Interviewer: A proline, the second of a consecutive pair, sits in a target loop with a phenylalanine beside it and arginines nearby. The target is a bacterial SCP orthologue domain-containing protein from Actinomycetes, and the starting design is a 73-residue minibinder.

Target sequence: MVSKISPFDVRSALSTAAPWAAQRLLGRELLSDQKAASFAGADGAQGPSLSRASLAKAVRLSVRMLAQEAPGHSVEVRVPPFVAVQCIEGPRHTRGTPPNVVEMSPEIWLGLACGMITLEQVQAHIDMSGTRAAEIGNHLPVARIS

Starting binder: SLEEALFEGLTPEEERIVRAFLDEAMRAEDEEEEEAFARAIRRGAPEETRRLLRRFVREHGDLFDYKKLADLI

In silico complex, binder last:
């Protein structure tokens, strides 16, 4: 059965994971104290603790949502160990050139997906190859939270 | 890192096998594709490799869409 990913489900999963991502990005000095506080959640006590199942769900749904909104086979987005998708229209890998691949950690992906950070702000912390990999920025955030 | 925790206790060769498995498994779009990948491993991989991968999947089942994936390997 092929199911369309619901924007509501993506936003819900991202909202659950956002406090965790914000705290990790704060610890990496990729997010300011003030901005991290805006993602801390209502009670603030649960931000650093996120089940691995909830983390996996948030990452998988949001990465797959990117591929649903920008379908194609020109760019691969990888967030190990949870998910990899092909996205963005255009030719598959061109022989003799680097493939278009973007790989990043779960917290950086979640930060981008939620709108906490921009691709430009964290480009040094992402593994990117190929001339079109940065085009994923045209499709971010996936669901702005805050 | 989260990824480093997954390989704790594995030999370098075991880690290489698990990394190759994860690279393919994480591309699966849903349970059906994970299932197909697991069945391909069952058909083609040596028994020792299958045993390693079943153990890994059972320990880390929350990483996969299909809850009974190890039973297919």
């Amino acid at each position: 059965m092929v199911s369309k990913i619901s924007p509501f489900d993506v936003r819900s999963a991202l909202s659950t994971a956002a406090p965790w991502a914000a705290q990790r990005l704060l610890g990496r000095e990729l997010l300011s104290d003030q901005k991290a506080a805006s993602f801390a959640g209502a009670d603030g006590a649960q931000g650093p603790s996120l089940s691995r199942a909830s983390l996996a769900k948030a990452v998988r749904l949001s990465v797959r949502m990117l591929a649903q909104e920008a379908p194609g086979h020109s760019v691969e987005v990888r967030v190990p160990p949870f998910v990899a998708v092909q996205c963005i229209e255009g030719p598959r890998h061109t022989r003799g050139t680097p493939p278009n691949v973007v790989e990043m950690s779960p917290e950086i992906w979640l930060g981008l997906a939620c709108g906490m950070i921009t691709l430009e702000q964290v480009q040094a912390h992402i593994d990117m190859s190929g001339t079109r990999a940065a085009e994923i920025g045209n499709h971010l955030p996936v669901a702005r939270i805050s | 890192s989260l990824e480093e925790a997954l390989f704790e206790g594995l030999t370098p060769e075991e880690e290489r096998i698990v990394r190759a498995f994860l690279d393919e498994a994480m591309r699966a779009e849903d349970e059906e594709e994970e299932e197909a990948f697991a069945r391909a491993i069952r058909r083609g991989a040596p028994e020792e490799t299958r045993r390693l991968l079943r153990r890994f999947v059972r320990e880390h089942g929350d990483l996969f869409d299909y809850k009974k994936l190890a039973d297919l390997i």

How do the two meet?

Designer: That proline is the target's Pro81, and the binder's Leu6 and Met26 rest against it. Binder Asp23 and Arg27 pair with Arg78 and Glu76 on a target strand, while binder Asp62 and Asp65 face Arg52, Arg60 and Arg64 on a helical stretch of the target. Every structure and outcome here is computed, so each is a plausible guess rather than a measurement.

Interviewer: What is the verdict on E32D?

Designer: Strongly detrimental, by prediction. Glu32, in the binder's third helix, only grazes target Met1, yet with the shorter aspartate the binder cannot be placed reliably. So faint a contact doesn't explain the loss.

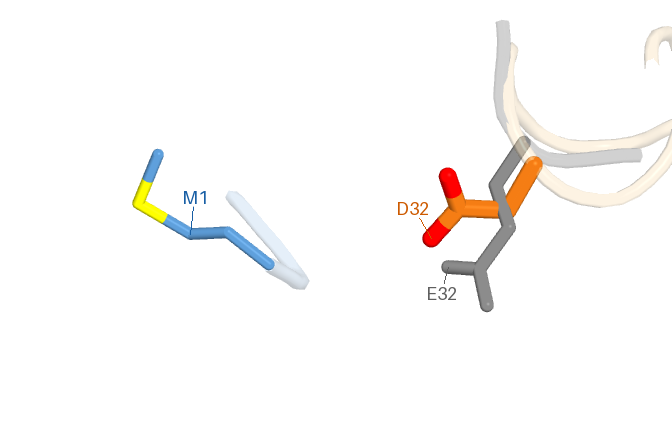
E32D laid onto the earlier pose near target Met1, with the old side chain gray, the new one orange and the target's residues blue. These views use one predicted model apiece and draw its polar contacts as dashes; the text follows the consensus of the predictions, so the two can differ.

Interviewer: Does L22I strengthen the binder's hold?

Designer: No, predicted binding stays roughly where it was. In the binder's second helix, Leu22 brushes target Pro81. Isoleucine settles against that ring, and binder Met26 gains contact with target Phe82, but the extra packing brings no clear benefit. The starting design remains the current lead.

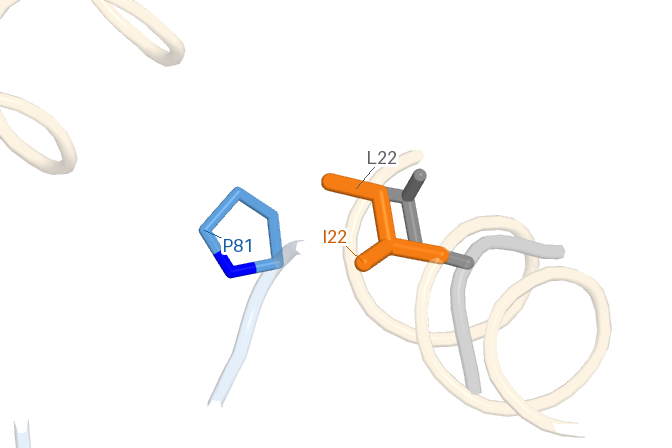
L22I beside target Pro81.

Interviewer: How does E29D+H60Y alter the interaction?

Designer: It is expected to be greatly diminished. Binder Glu29, in a loop, lightly touches target Arg64, and His60, in the fourth helix, hydrogen-bonds to target Arg52. With a shorter acid and a larger ring, no dependable arrangement emerges. Either mutation, or both, could be responsible.

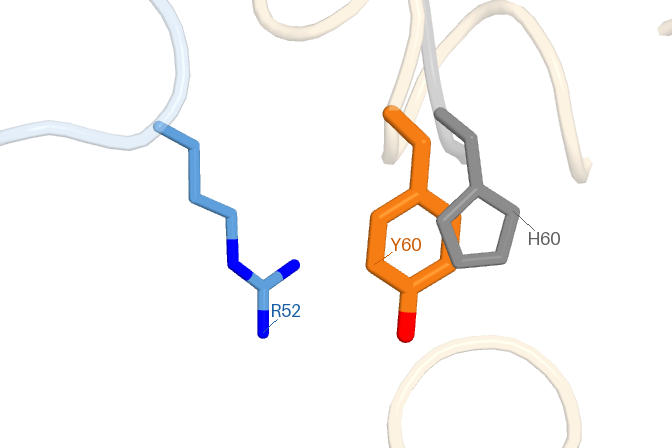
H60Y beside target Arg52.

Interviewer: Does the binder do better with E3D+D65E?

Designer: No, about the same in the prediction. In the binder's first helix, Glu3 skims target Pro80, while Asp3 has no stable contact. The binder's loop residue Asp65 forms salt bridges with target Arg60 and Arg64; the longer glutamate keeps the Arg64 bridge and lies against Arg60. The effects may be small or may cancel, and the pair is not carried forward.

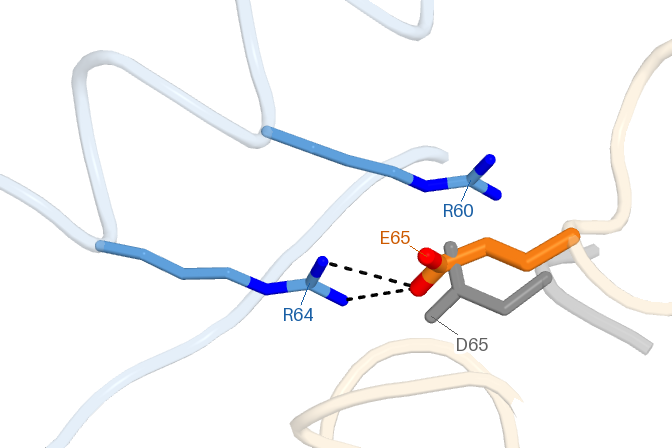
D65E with target Arg60 and Arg64.

Interviewer: Your verdict on L63I?

Designer: Neutral, as modelled. Leu63, in the binder's fourth helix, leans on target Phe82 and makes a backbone hydrogen bond to target Arg60. Isoleucine preserves both and adds contact with target Arg52, while binder Asp65 gains packing against Arg60. Either hydrophobic shape seems to serve, and leucine stays.

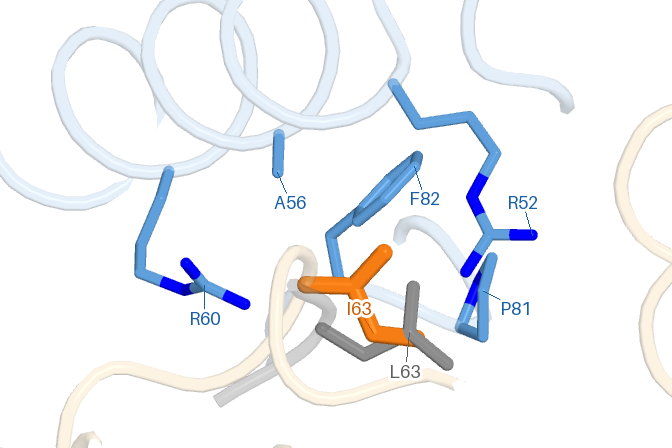
L63I among target Arg52, Ala56, Arg60, Pro81 and Phe82.

Interviewer: Does D62S tighten the hold?

Designer: No, predicted binding gets much weaker. Asp62, in the binder's fourth helix, lies against target Arg52 and forms a salt bridge with it. Serine is shorter and uncharged, and the complex becomes uncertain, probably because that charge pairing helps position the helix.

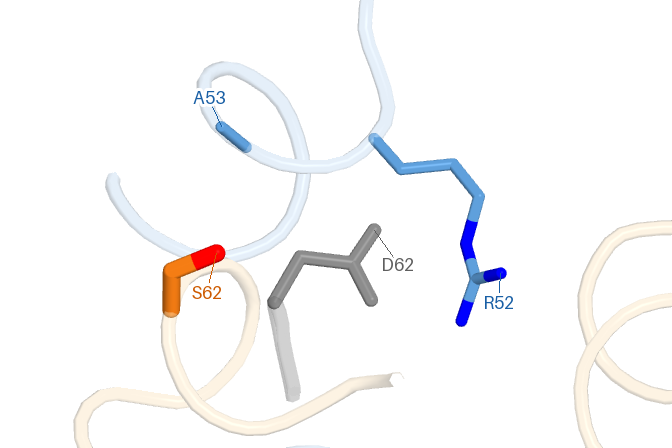
D62S near target Arg52 and Ala53.

Interviewer: What does D65K do to the interaction?

Designer: It diminishes the computed interaction. Where the binder's aspartate bridges to target Arg60 and Arg64, lysine puts a positive charge beside both. Trading attraction for repulsion is the likely cost.

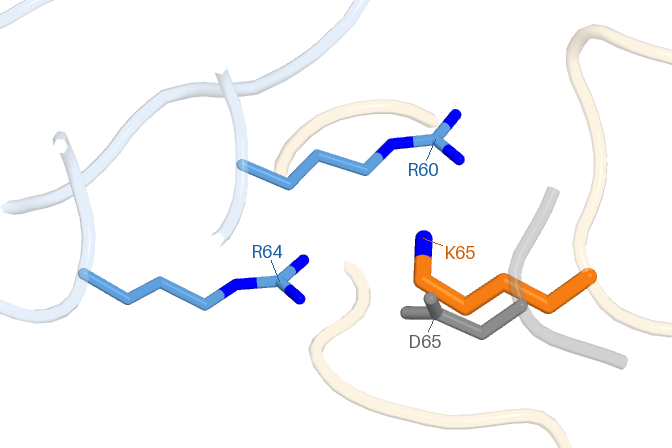
D65K with target Arg60 and Arg64.

Interviewer: Is binding better with M26W?

Designer: No, it is predicted to be far worse. Met26, in the binder's second helix, nestles among target Arg78, Pro80, Pro81, Val83 and Ala84, and its backbone hydrogen-bonds to that of Ala84. Tryptophan leaves no trustworthy placement. A flexible, unbranched chain presumably fits where a broad, rigid ring system cannot.

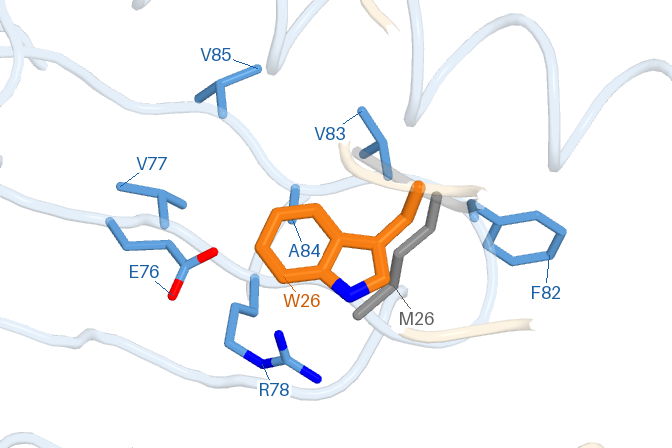
M26W laid onto the earlier pose, with target residues including Glu76, Arg78, Phe82, Val83 and Ala84.

Interviewer: What is the verdict on K67P?

Designer: Beneficial in the prediction, and this becomes the current lead. Neither lysine nor proline at this binder loop position keeps a contact with the target, so contacts don't explain the gain. Proline restricts the backbone and might steady the loop, but that is conjecture.

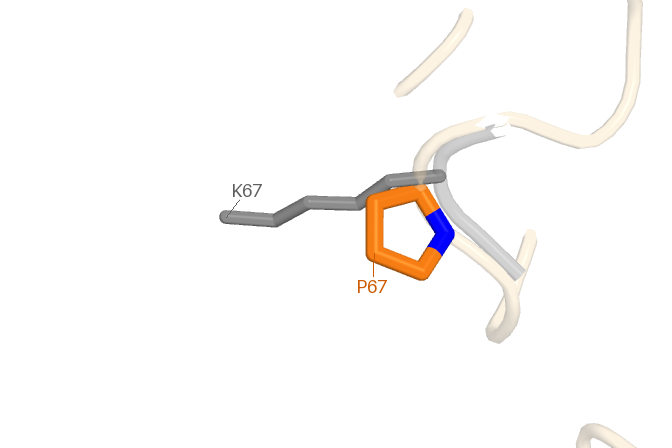
K67P, with no target residue close enough to be drawn.

Interviewer: Does L6H+M26L strengthen the hold?

Designer: No, modelled binding weakens sharply. Binder Leu6, in the first helix, and Met26 both cover target Pro81, and the variant has no reliable docking position. Histidine brings polarity to a nonpolar contact, while leucine puts a branch where methionine is slender. This step can't separate their effects.

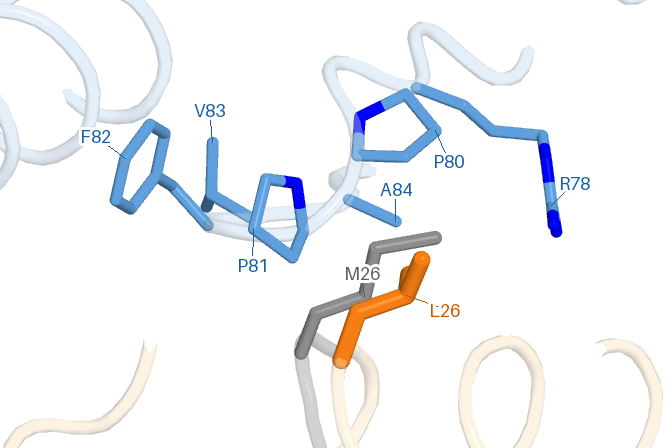
M26L with target Arg78 and Pro80 through Ala84.

Interviewer: How does R27Q change the interaction?

Designer: The predicted interaction is greatly diminished. Arg27, in the binder's second helix, forms a salt bridge with target Glu76 despite sitting near the like charge of target Arg78. Glutamine removes that repulsion but holds on to nothing. A new bridge from binder Glu34 to target Arg60 doesn't compensate, which suggests the Glu76 pairing is well worth its awkward neighbour.

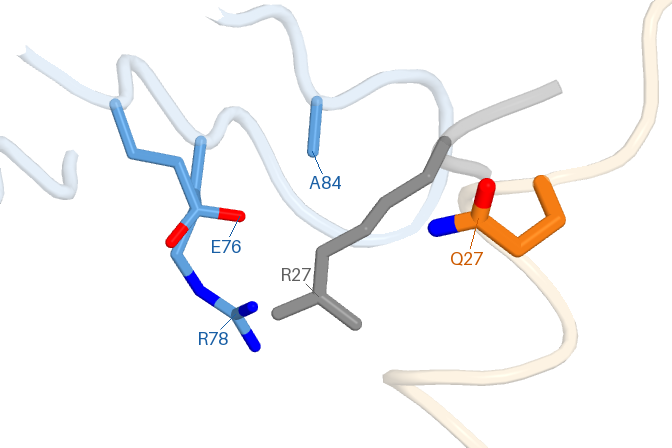
R27Q near target Glu76, Arg78 and Ala84.

Interviewer: With Pro67 now in the binder, does L63I bind better?

Designer: No, the prediction is again about the same. Both side chains touch target Arg52 and Phe82, and the backbone bond to target Arg60 persists. Binder Asp65 gains packing against Arg60, while binder Asp62 loses touch with target Ala53. The current lead keeps leucine.

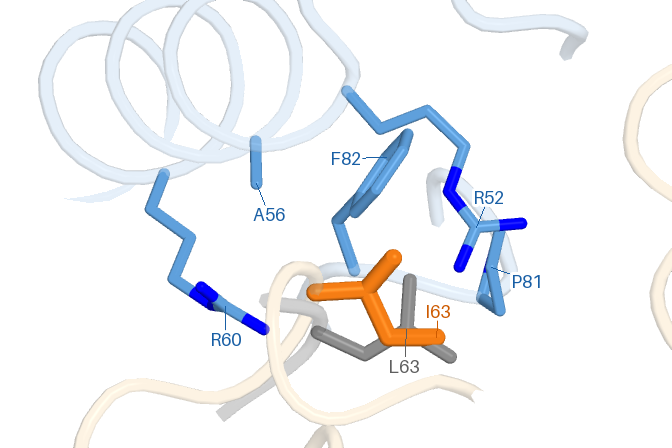
L63I with target Arg52, Ala56, Arg60, Pro81 and Phe82.

Interviewer: And the verdict on A28W?

Designer: Detrimental, as computed. This binder loop residue hydrogen-bonds to target Arg64 through its backbone, and tryptophan keeps that bond without adding a contact of its own. Meanwhile binder Met26 gains target Phe82 but loses Arg78, and binder Asp62 loses target Ala53. The bulk may shift how the binder sits.

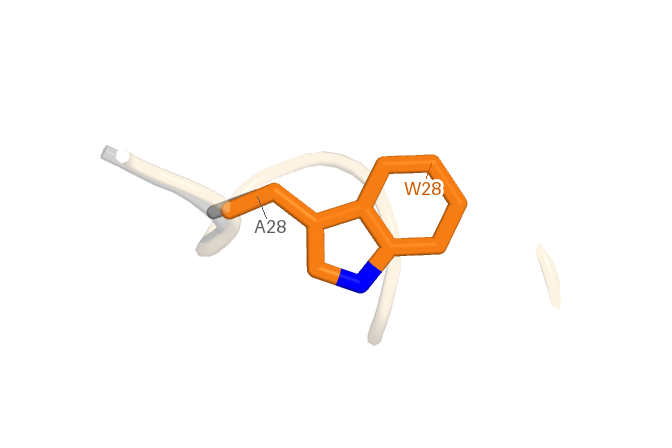
A28W, with no target residue close enough to be drawn.

Interviewer: Does E3Y+H60N strengthen the binder's grip?

Designer: Yes, predicted binding strengthens, and both mutations join K67P in the current lead. Binder Glu3 only brushes target Pro80 and Pro81, whereas tyrosine lies against both, and aromatic rings generally pair well with proline. Binder Asn60 keeps the hydrogen bond to target Arg52 but gives up histidine's packing there. The tyrosine is a tempting explanation, though this step doesn't isolate it.

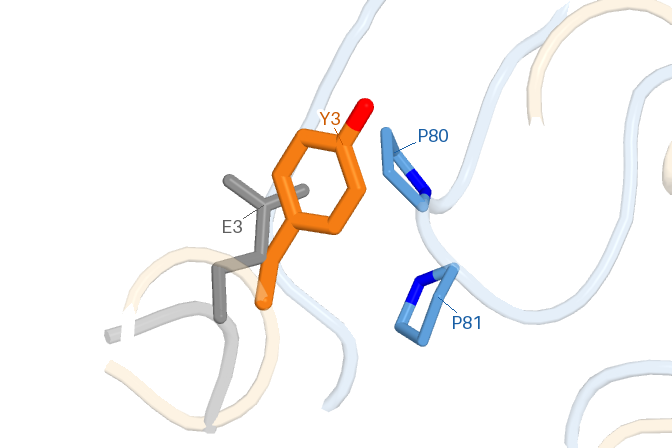
E3Y beside target Pro80 and Pro81.

Interviewer: How does Y3I alter the interaction?

Designer: It is diminished in the prediction. Isoleucine keeps target Pro81 and reaches Pro106 but lets go of Pro80, and binder Leu2 loses its contact with target Phe82. This suggests that tyrosine's flat ring covers the proline pair better than a branched hydrophobic chain does. Tyrosine stays.

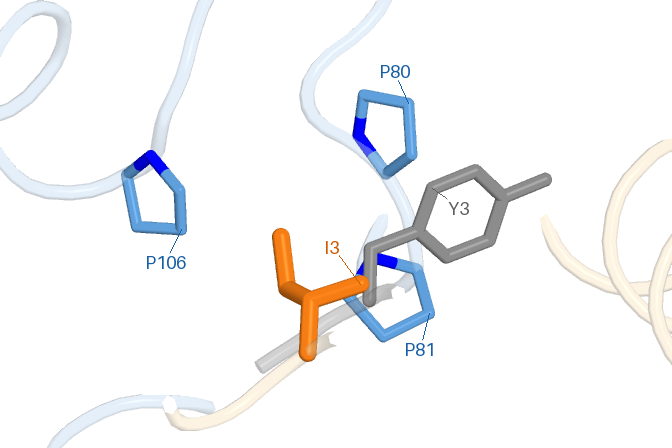
Y3I with target Pro80, Pro81 and Pro106.

Interviewer: Does the binder bind better with D65E alone?

Designer: Yes, better as modelled, and the mutation enters the current lead. Glutamate again keeps the salt bridge to target Arg64 and exchanges the Arg60 bridge for packing, while binder Asp62 loses contact with target Ala53. The longer acid may sit more comfortably along the arginines. The earlier neutral result could reflect a cost from E3D or the different background.

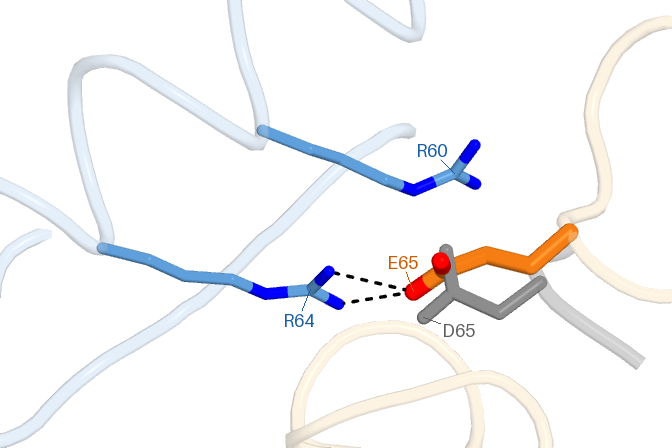
D65E beside target Arg60 and Arg64.

Interviewer: What is the verdict on D62N?

Designer: Heavily detrimental, by prediction. Asparagine is close to aspartate in size and still rests against target Arg52, but the salt bridge disappears, as does binder Asn60's hydrogen bond to the same arginine. Taken with D62S, this points to the negative charge as what the position needs.

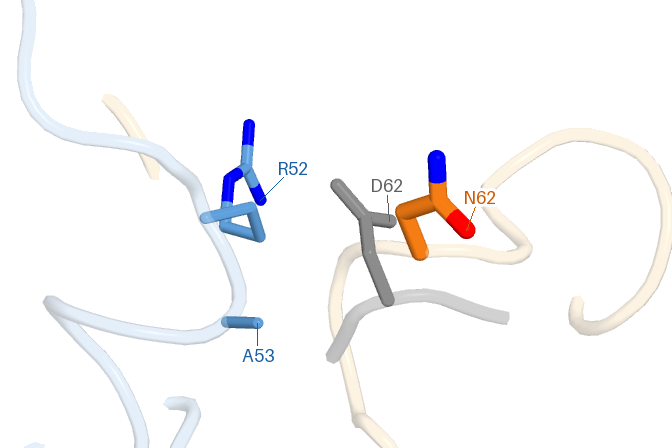
D62N near target Arg52 and Ala53.

Interviewer: Does L6V strengthen the hold?

Designer: No, binding is expected to be much weaker. Binder Leu6 reaches target Pro81, whereas valine loses that contact and merely grazes target Arg52. Both are hydrophobic, so reach and shape seem to matter, and valine's lower preference for helices may add to the cost.

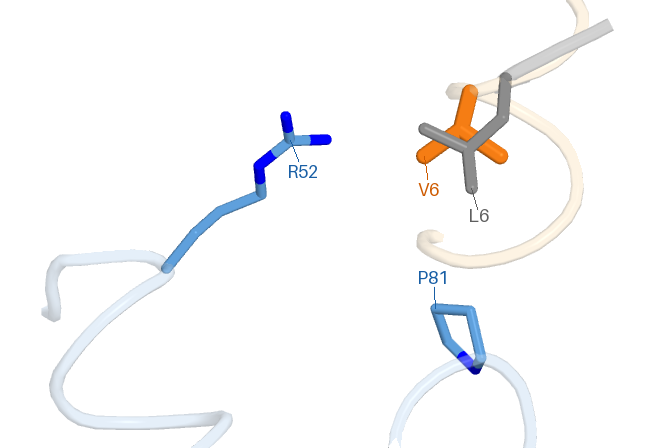
L6V with target Arg52 and Pro81.

Interviewer: Which design comes out best overall?

Designer: The one carrying E3Y+H60N+D65E+K67P. It is predicted to bind far better than the starting design, and its interface is modelled with confidence.

Final binder: SLYEALFEGLTPEEERIVRAFLDEAMRAEDEEEEEAFARAIRRGAPEETRRLLRRFVRENGDLFEYPKLADLI

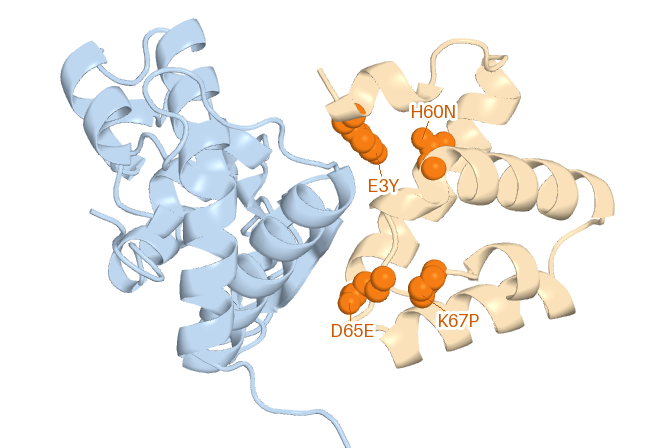
The whole final complex, with the target pale blue, the binder pale orange and the side chains that differ from the start as orange spheres.

Interviewer: What does this target want from a binder?

Designer: The predictions favor a closely fitted, largely nonpolar cover over target Pro80, Pro81 and Phe82. On the binder, that means an aromatic ring at position 3, leucine's reach at 6 and a flexible methionine at 26, whose backbone also bonds to target Ala84. Positions 22 and 63 accept leucine or isoleucine.

Around that patch, they favor complementary charges: binder Asp62 for target Arg52, binder Arg27 for target Glu76, and an acid at 65, preferably glutamate in this design, for target Arg60 and Arg64. Binder Asp23 also pairs with target Arg78, though no step tests it. Binder Asn60 supplies a hydrogen bond to Arg52, and proline at 67 helps without a lasting target contact.

They disfavor neutralizing binder positions 27 or 62, a positive charge at 65, a shorter side chain at 6, and tryptophan at 26 or 28. They also favor keeping binder Glu32 over aspartate, a reminder that a residue with almost no target contact is not necessarily free to change.